A tryptophan sits in a loop at the site I want to show you, with a histidine on the strand just before it and charged side chains close by. It belongs to our target, threonine--tRNA ligase from Alcaligenes.

Here is the target sequence: MQDKLYLTSNSLTCIAEILECYHSENERYAVRLDKTLFHPQGGGQPCDKGTINGHEVLHVAQNRDGHVLHYLHVRLPLGPAELHIDRDHRLEHARLHTAGHMIGHLVERIGWQAVKAHHWRGESRVVFRNPKNALPPFLDDLSNRCAEQIQLAQPISISFQEGRRQVAIGGLGQYACGGTHVENTSELNGLKIVRIKNKKDELSVHYEMMD

And here is the starting design, a 94-residue minibinder: GGNLTAAELQAVIDQIERESANDPDDALVDNLLIQLRRILRELRANEAAGGDRAVAKTIHDKLFFAALTASGASDEDDPKNERIRRLLREAADI

Computed backbone of the complex, before any changes:
């Protein structure tokens, strides 16, 4: 049905076909495309920013039918349309998301279990449970482990296993994930572990990307 | 739409926290709550600054899209999530 190019391509521009454009509410218009480069909001990250035929895309969301819809303040005519993804926001989201995966793997290696995460600028953190009564990591030790992985310049690879997209960080492991990621851990330079909160059976690792 | 106060948004957040109390590891609700808390901070700042209308419209868009995204989650039918969607739809005046 809709070709979700964002799952398989790193392109930031393409020509797509506007199949529908209908009024949603309060001068918002929903655009359905035959194919899209726009990552919808989800998986703990914001949606892509960009334009369709030069018009700002306000939001990108997947509906219950599995269609990715693009919301604008203007009606667009049906037919060919140029998509343009904002490179800086795509990279910011991808760096934060991949960093979250790396932190998840490193802390799981010492016995914690990653259960949820948020990869938004200013609010990034990974949350763990402690089913094995592991000791909490020290911030400096975790920071050093992250720095080591960045220096090792490990590849990030995407595969599909039984229809589920897997994102692997070389040397660490993989998680099922439909979000954006960088191609190599060296692209996480500037990662800072901001704080580690440990209360009872919950560990939260807060992080940010310093540029 | 667009006239939601910070106090009203806080009340919506509190209700969602109550609805999700028995499922604390629900990642979809967790991410929603983080988004709503960001929106609340922006709304409080705008109210304190005198209530700029252009800023308020942007905040209302964010609330509308948070509600829309929650409605589109393709998870299994979870009654908690349907109640949360209803709360958000009413708050966003949808």
């Amino acid at each position: 049905m809709q070709d979700k190019l964002y799952l398989t391509s790193n392109s930031l521009t393409c020509i797509a076909e506007i199949l529908e454009c209908y009024h949603s509410e309060n001068e918002r218009y929903a655009v359905r495309l035959d194919k899209t480069l726009f990552h919808p909001q989800g998986g703990g990250q914001p949606c892509d920013k960009g334009t369709i035929n030069g018009h700002e895309v306000l939001h990108v969301a997947q509906n219950r039918d599995g269609h990715v819809l693009h919301y604008l303040h203007v009606r667009l005519p049906l037919g060919p349309a140029e998509l343009h993804i904002d490179r800086d926001h795509r990279l910011e989201h991808a760096r934060l998301h991949t960093a979250g995966h790396m932190i998840g793997h490193l802390v799981e290696r010492i016995g914690w279990q990653a259960v949820k995460a948020h990869h938004w600028r200013g609010e990034s953190r990974v949350v763990f449970r402690n089913p094995k009564n592991a000791l909490p990591p020290f911030l400096d030790d975790l920071s050093n482990r992250c720095a080591e992985q960045i220096q090792l310049a490990q590849p990030i690879s995407i595969s599909f296993q039984e229809g589920r997209r897997q994102v692997a960080i070389g040397g660490l492991g993989q998680y099922a994930c439909g979000g954006t990621h960088v191609e190599n851990t060296s692209e996480l330079n500037g990662l800072k572990i901001v704080r580690i909160k440990n209360k009872k059976d919950e560990l939260s690792v807060h992080y940010e990307m310093m540029d | 739409g667009g006239n939601l106060t910070a106090a009203e948004l806080q009340a919506v957040i509190d209700q969602i926290e109550r609805e999700s109390a028995n499922d604390p590891d629900d990642a979809l609700v967790d991410n929603l709550l983080i988004q709503l808390r960001r929106i609340l901070r922006e709304l409080r700042a705008n109210e304190a600054a005198g209530g700029d209308r252009a800023v308020a419209k942007t905040i209302h868009d964010k609330l509308f899209f948070a509600a829309l995204t929650a409605s589109g989650a393709s998870d299994e039918d979870d009654p908690k999530n349907e109640r949360i969607r209803r709360l958000l739809r009413e708050a966003a005046d949808i």

Nobody measured binding here; every structure and outcome came from a computer prediction.

The binder's second helix lay along the target's K116, H118, W120 and E123, while its third helix faced the target's R28, H59 and Y71. Each variant was made from the working design, meaning the best so far, and compared with it.

We begin in the second helix with R38->F. This variant was predicted to be a worse binder than the working design. The arginine had hydrogen-bonded to the backbone of the target's R121. Phenylalanine lay against the target's W120, R121 and E123, but a bare ring cannot make that bond, and some polar contacts elsewhere faded too.

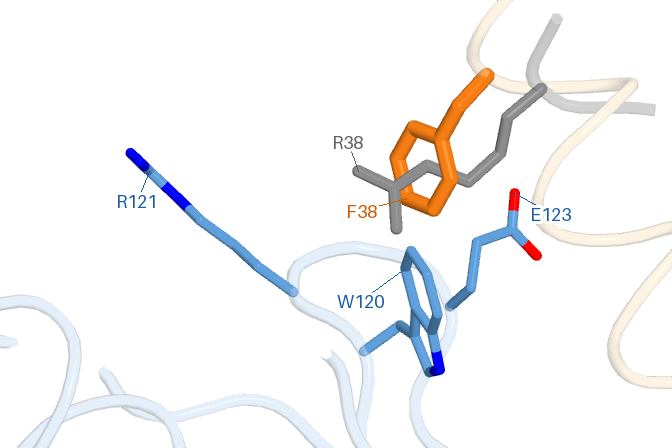
R38->F beside the target's W120, R121 and E123, with the old side chain gray, the new one orange and target residues blue. Only one of the repeated predictions is pictured each time, with dashes for its possible hydrogen bonds; only those that persist from model to model count as bonds in the text.

After D25->F, Q35->Y, L68->E and A73->Q together, the predicted affinity was lower. The binder's loop residue 25 gave up its salt bridge to the target's R129, and residue 35 its hydrogen bond to the target's Q41. The new glutamate hydrogen-bonded to the target's Y71, and the glutamine only grazed the surface. The lost polar contacts may have mattered, but no single edit could be blamed.

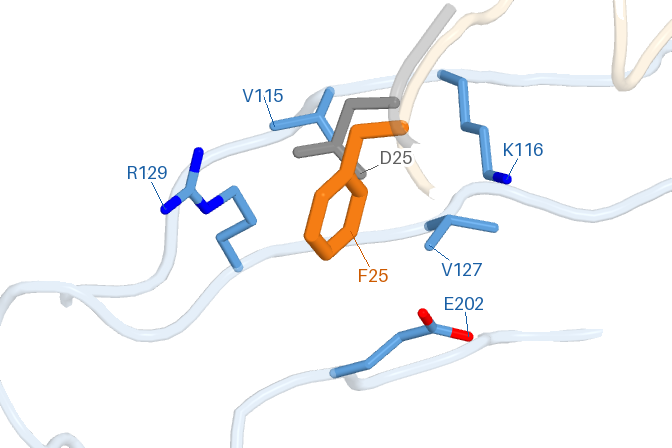
D25->F with the target's V115, K116 and R129.

With I34->M, F65->M, L68->Q and I94->K, the modelled binder held the target far less firmly. No reliable placement emerged. The binder's I34 had rested on the target's H118 and E123, and its F65 and L68 on the target's Y71, so packing was perhaps disturbed on both helices at once.

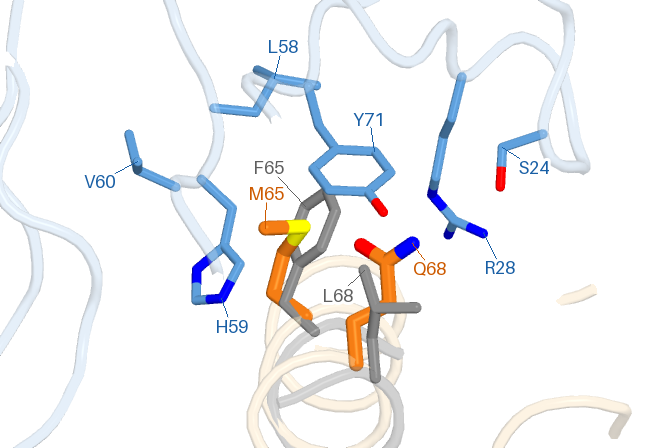
F65->M and L68->Q laid onto the earlier pose, near the target's R28, L58, H59 and Y71.

Given Q35->Y alone, the binder's predicted hold loosened sharply. Tyrosine still leaned on the target's W120 but lost the hydrogen bond to the target's Q41, which suggests the bond was worth more than a ring. Why the drop was larger than when this edit came with others, the contacts did not explain.

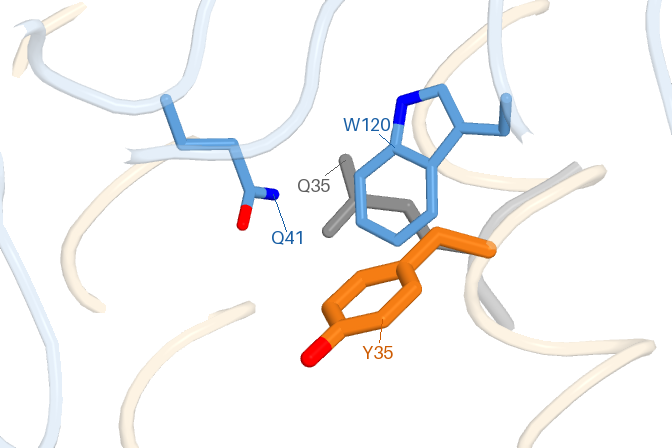
Q35->Y with the target's Q41 and W120.

With D30->Q, I34->F, F65->Y and G72->L, the binder was expected to bind much less tightly. The model could not settle on a complex. The binder's D30 had formed salt bridges with the target's K116 and R125, which neutral glutamine cannot do, and the other edits all added bulk. Either could have contributed.

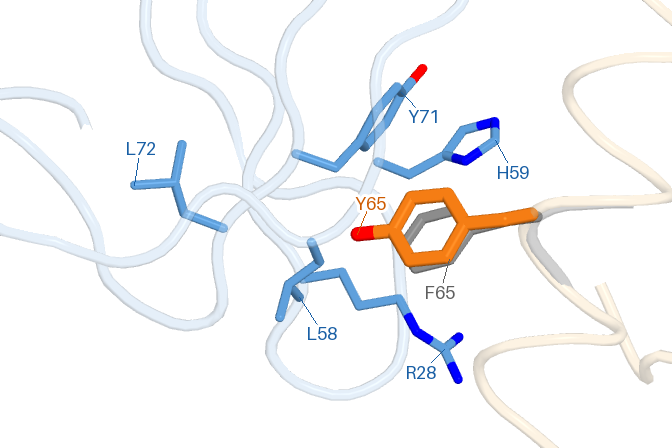
F65->Y laid onto the earlier pose, among the target's R28, L58, H59 and Y71.

The F64->L variant, in the third helix, was predicted to be a far worse binder. It too had no dependable pose. The phenylalanine had lain against the target's E25 and R28. Since leucine is also hydrophobic, I would infer that the flat aromatic face mattered, as it often does beside an arginine.

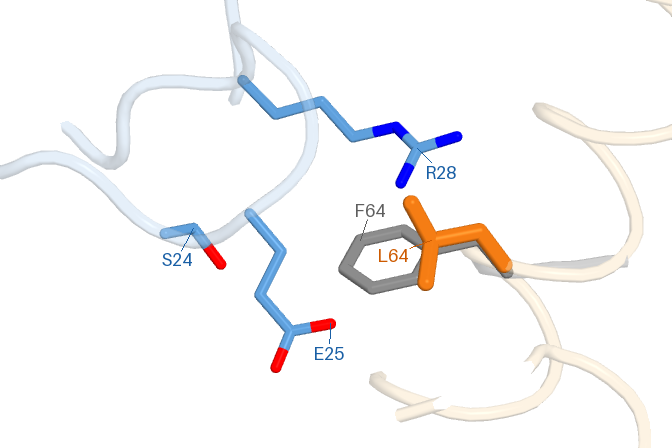
F64->L laid onto the earlier pose, by the target's S24, E25 and R28.

After A27->Q, in the second helix, the computed affinity was higher. Alanine had scarcely reached the target's K116. The longer glutamine lay along that lysine and hydrogen-bonded to the backbone of the target's A117, apparently making use of an available strand edge. This variant became the working design.

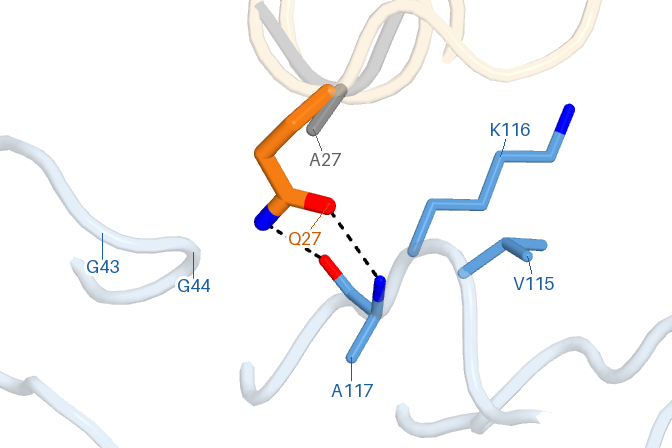
A27->Q with the target's V115, K116 and A117.

With N31->D, the modelled binder held the target less firmly. Asparagine had hydrogen-bonded to the target's H118 and A117 backbone, and had rested on that histidine. Aspartate bonded to the backbone of the target's G44 instead, while the binder's D30 lost its salt bridge to the target's R125. In this setting, it seemed a poor trade.

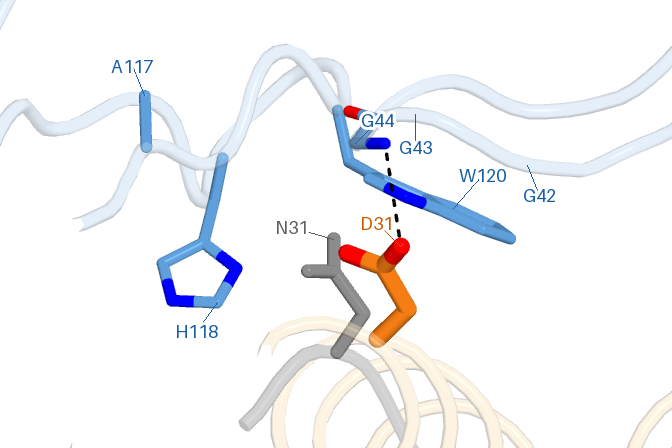
N31->D with the target's G44, A117 and H118.

Once Q27->E was present, the predicted hold loosened greatly. Glutamate kept no lasting contact, even with the target's positively charged K116 nearby, and the binder's N31 also let go of the target's A117. Glutamine can donate a hydrogen bond to a backbone carbonyl and glutamate cannot, which may be the difference.

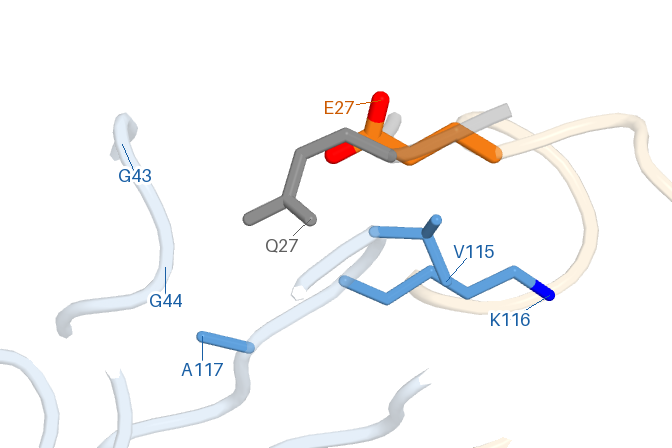
Q27->E with the target's V115, K116 and A117.

With R41->M, further along that helix, the binder was expected to bind less tightly. The arginine's salt bridge to the target's E123 vanished, and methionine found nothing to replace it. With no other contact changes, the missing charge was the likely cause.

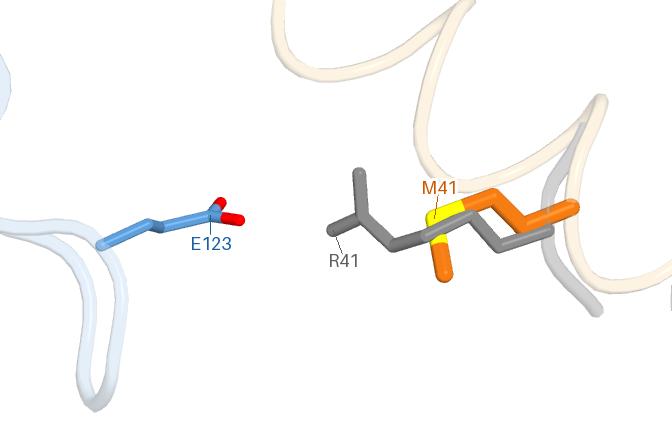
R41->M with the target's E123.

The variant carrying H60->K, F64->V, L68->Q and E76->L was predicted to be a much poorer binder. Its position on the target was uncertain. It lacked the ring at 64, whose loss had been costly on its own, and also the loop glutamate that had paired with the target's R64. I could not separate those effects from the rest.

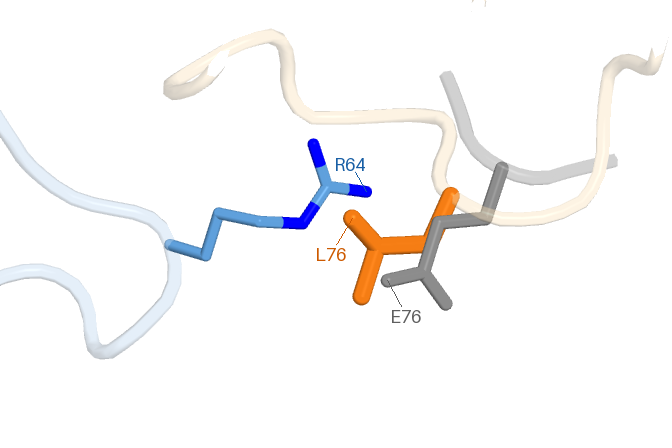
E76->L laid onto the earlier pose, beside the target's R64.

After R38->Q, the predicted affinity was far lower. Arginine had lain against the target's E123, whereas glutamine merely brushed the target's W120 and R121, and the binder's N31 lost contacts as well. Being polar was apparently not enough here, perhaps because glutamine was too small to span the gap.

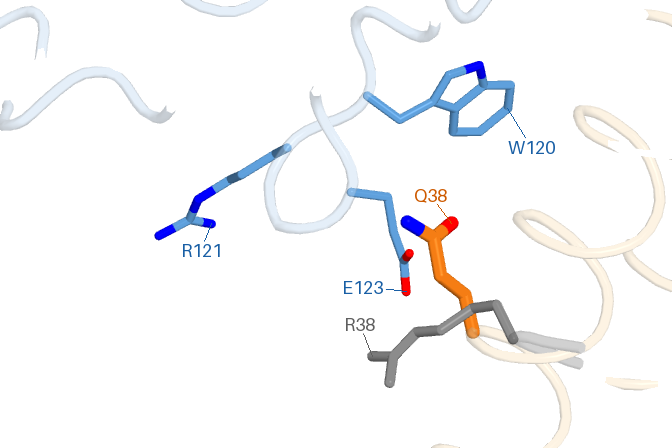
R38->Q with the target's W120, R121 and E123.

With Q35->I, F64->Q, F65->Y and E76->Y, the modelled binder held the target much less firmly. No trustworthy arrangement was found. These edits removed the binder's partners for the target's Q41 and R64 and altered both phenylalanines facing the target's R28. Losing the ring at 64 might have sufficed, so this said little about the others.

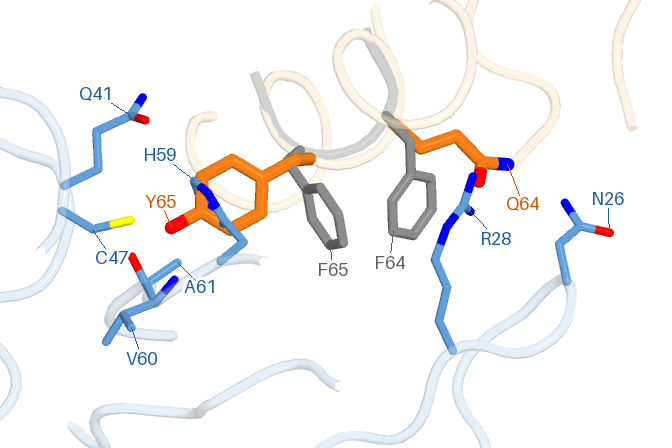
F65->Y and F64->Q laid onto the earlier pose, near the target's R28, Q41 and H59.

Given N31->H, the binder's predicted hold stayed about the same. Histidine gave up the bond to the target's A117, but it touched the target's G44 and kept both the packing and the hydrogen bond with the target's H118. Keeping that partner may have been what counted. The working design stayed as it was.

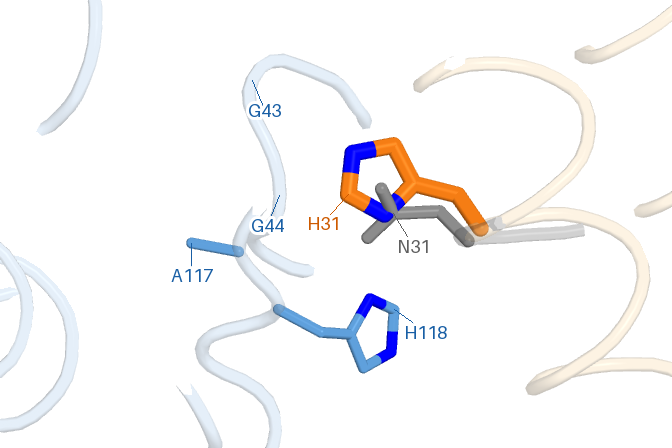
N31->H with the target's G44, A117 and H118.

With N31->D, Q35->E, L68->V and A92->V, the binder was expected to bind more tightly. This time the aspartate reached the target's G44 backbone while still bonding to and resting on the target's H118. The glutamate left the target's W120 but kept the hydrogen bond to the target's Q41. Valine at 68 still met the target's Y71, now joined by the binder's F64. Valine at 92, in the fourth helix, only skimmed the target's E25, which gained a salt bridge from the binder's R89.

Notice that N31->D had hurt on its own, so its effect probably depended on its neighbours. No one edit could take the credit, and all four went into the working design.

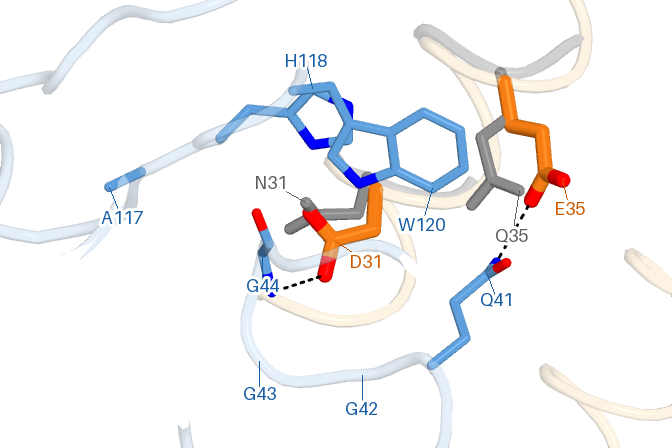
N31->D and Q35->E with the target's Q41, G44, H118 and W120.

The variant with P24->I, R38->Y, G72->F and E76->D was predicted to be about as good a binder as the working design. The binder's residue 24 kept its backbone bond to the target's K116, and residue 76 its salt bridge to the target's R64. Tyrosine lost arginine's pairing with the target's E123, but lay on the target's W120 and preserved the bond to the target's R121 backbone. The new phenylalanine covered the target's A61, Q62, N63 and L69, while packing on the target's V115 and K116 was lost. Gains and losses may have cancelled, and these edits were not kept.

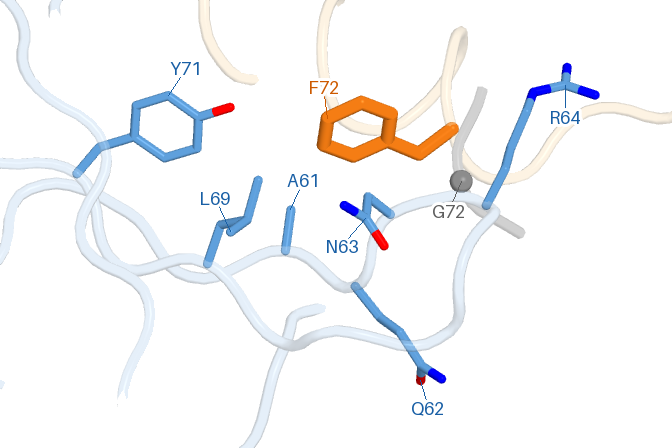
G72->F with the target's A61, Q62, N63 and L69.

The best design overall therefore carried A27->Q, N31->D, Q35->E, L68->V and A92->V. It was predicted to bind far better than the start, with a confidently modelled interface.

Here is its sequence: GGNLTAAELQAVIDQIERESANDPDDQLVDDLLIELRRILRELRANEAAGGDRAVAKTIHDKLFFAAVTASGASDEDDPKNERIRRLLREAVDI

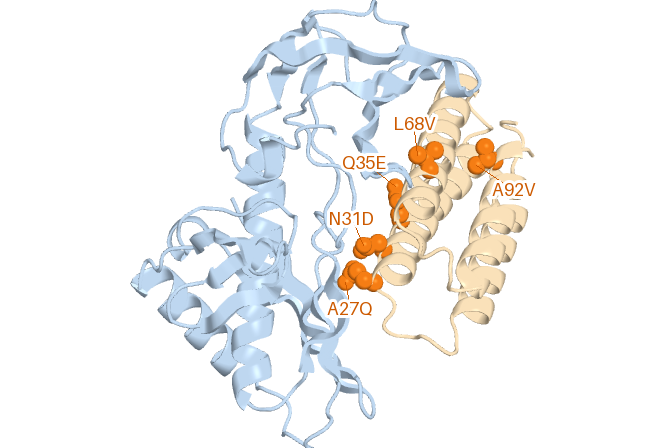
The whole final complex, with the target pale blue, the binder pale orange and side chains that differ from the start as orange spheres.

So what does this target want from a binder? Along the second helix, the predictions favored precise polar contacts: glutamine at 27 for the target's A117 backbone, a residue at 31 that stayed engaged with the target's H118, and glutamine or glutamate at 35 for the target's Q41. They favored arginines at 38 and 41 beside the target's E123, although tyrosine at 38 was tolerated alongside other edits. The binder's D25 and D30 matched the target's R129, K116 and R125, but were never edited alone.

On the third helix, the predictions favored phenylalanine at 64 against the target's R28, and leucine or valine at 68 against the target's Y71. The binder's F65 lay at the heart of that patch and an acid at 76 met the target's R64, though the evidence for both came only from combined edits.

They argued against glutamate at 27, tyrosine at 35, phenylalanine or glutamine at 38, methionine at 41 and leucine at 64. Above all, they favored keeping the aromatic packing on one helix while meeting the target's hydrogen-bonding groups and charges with the other.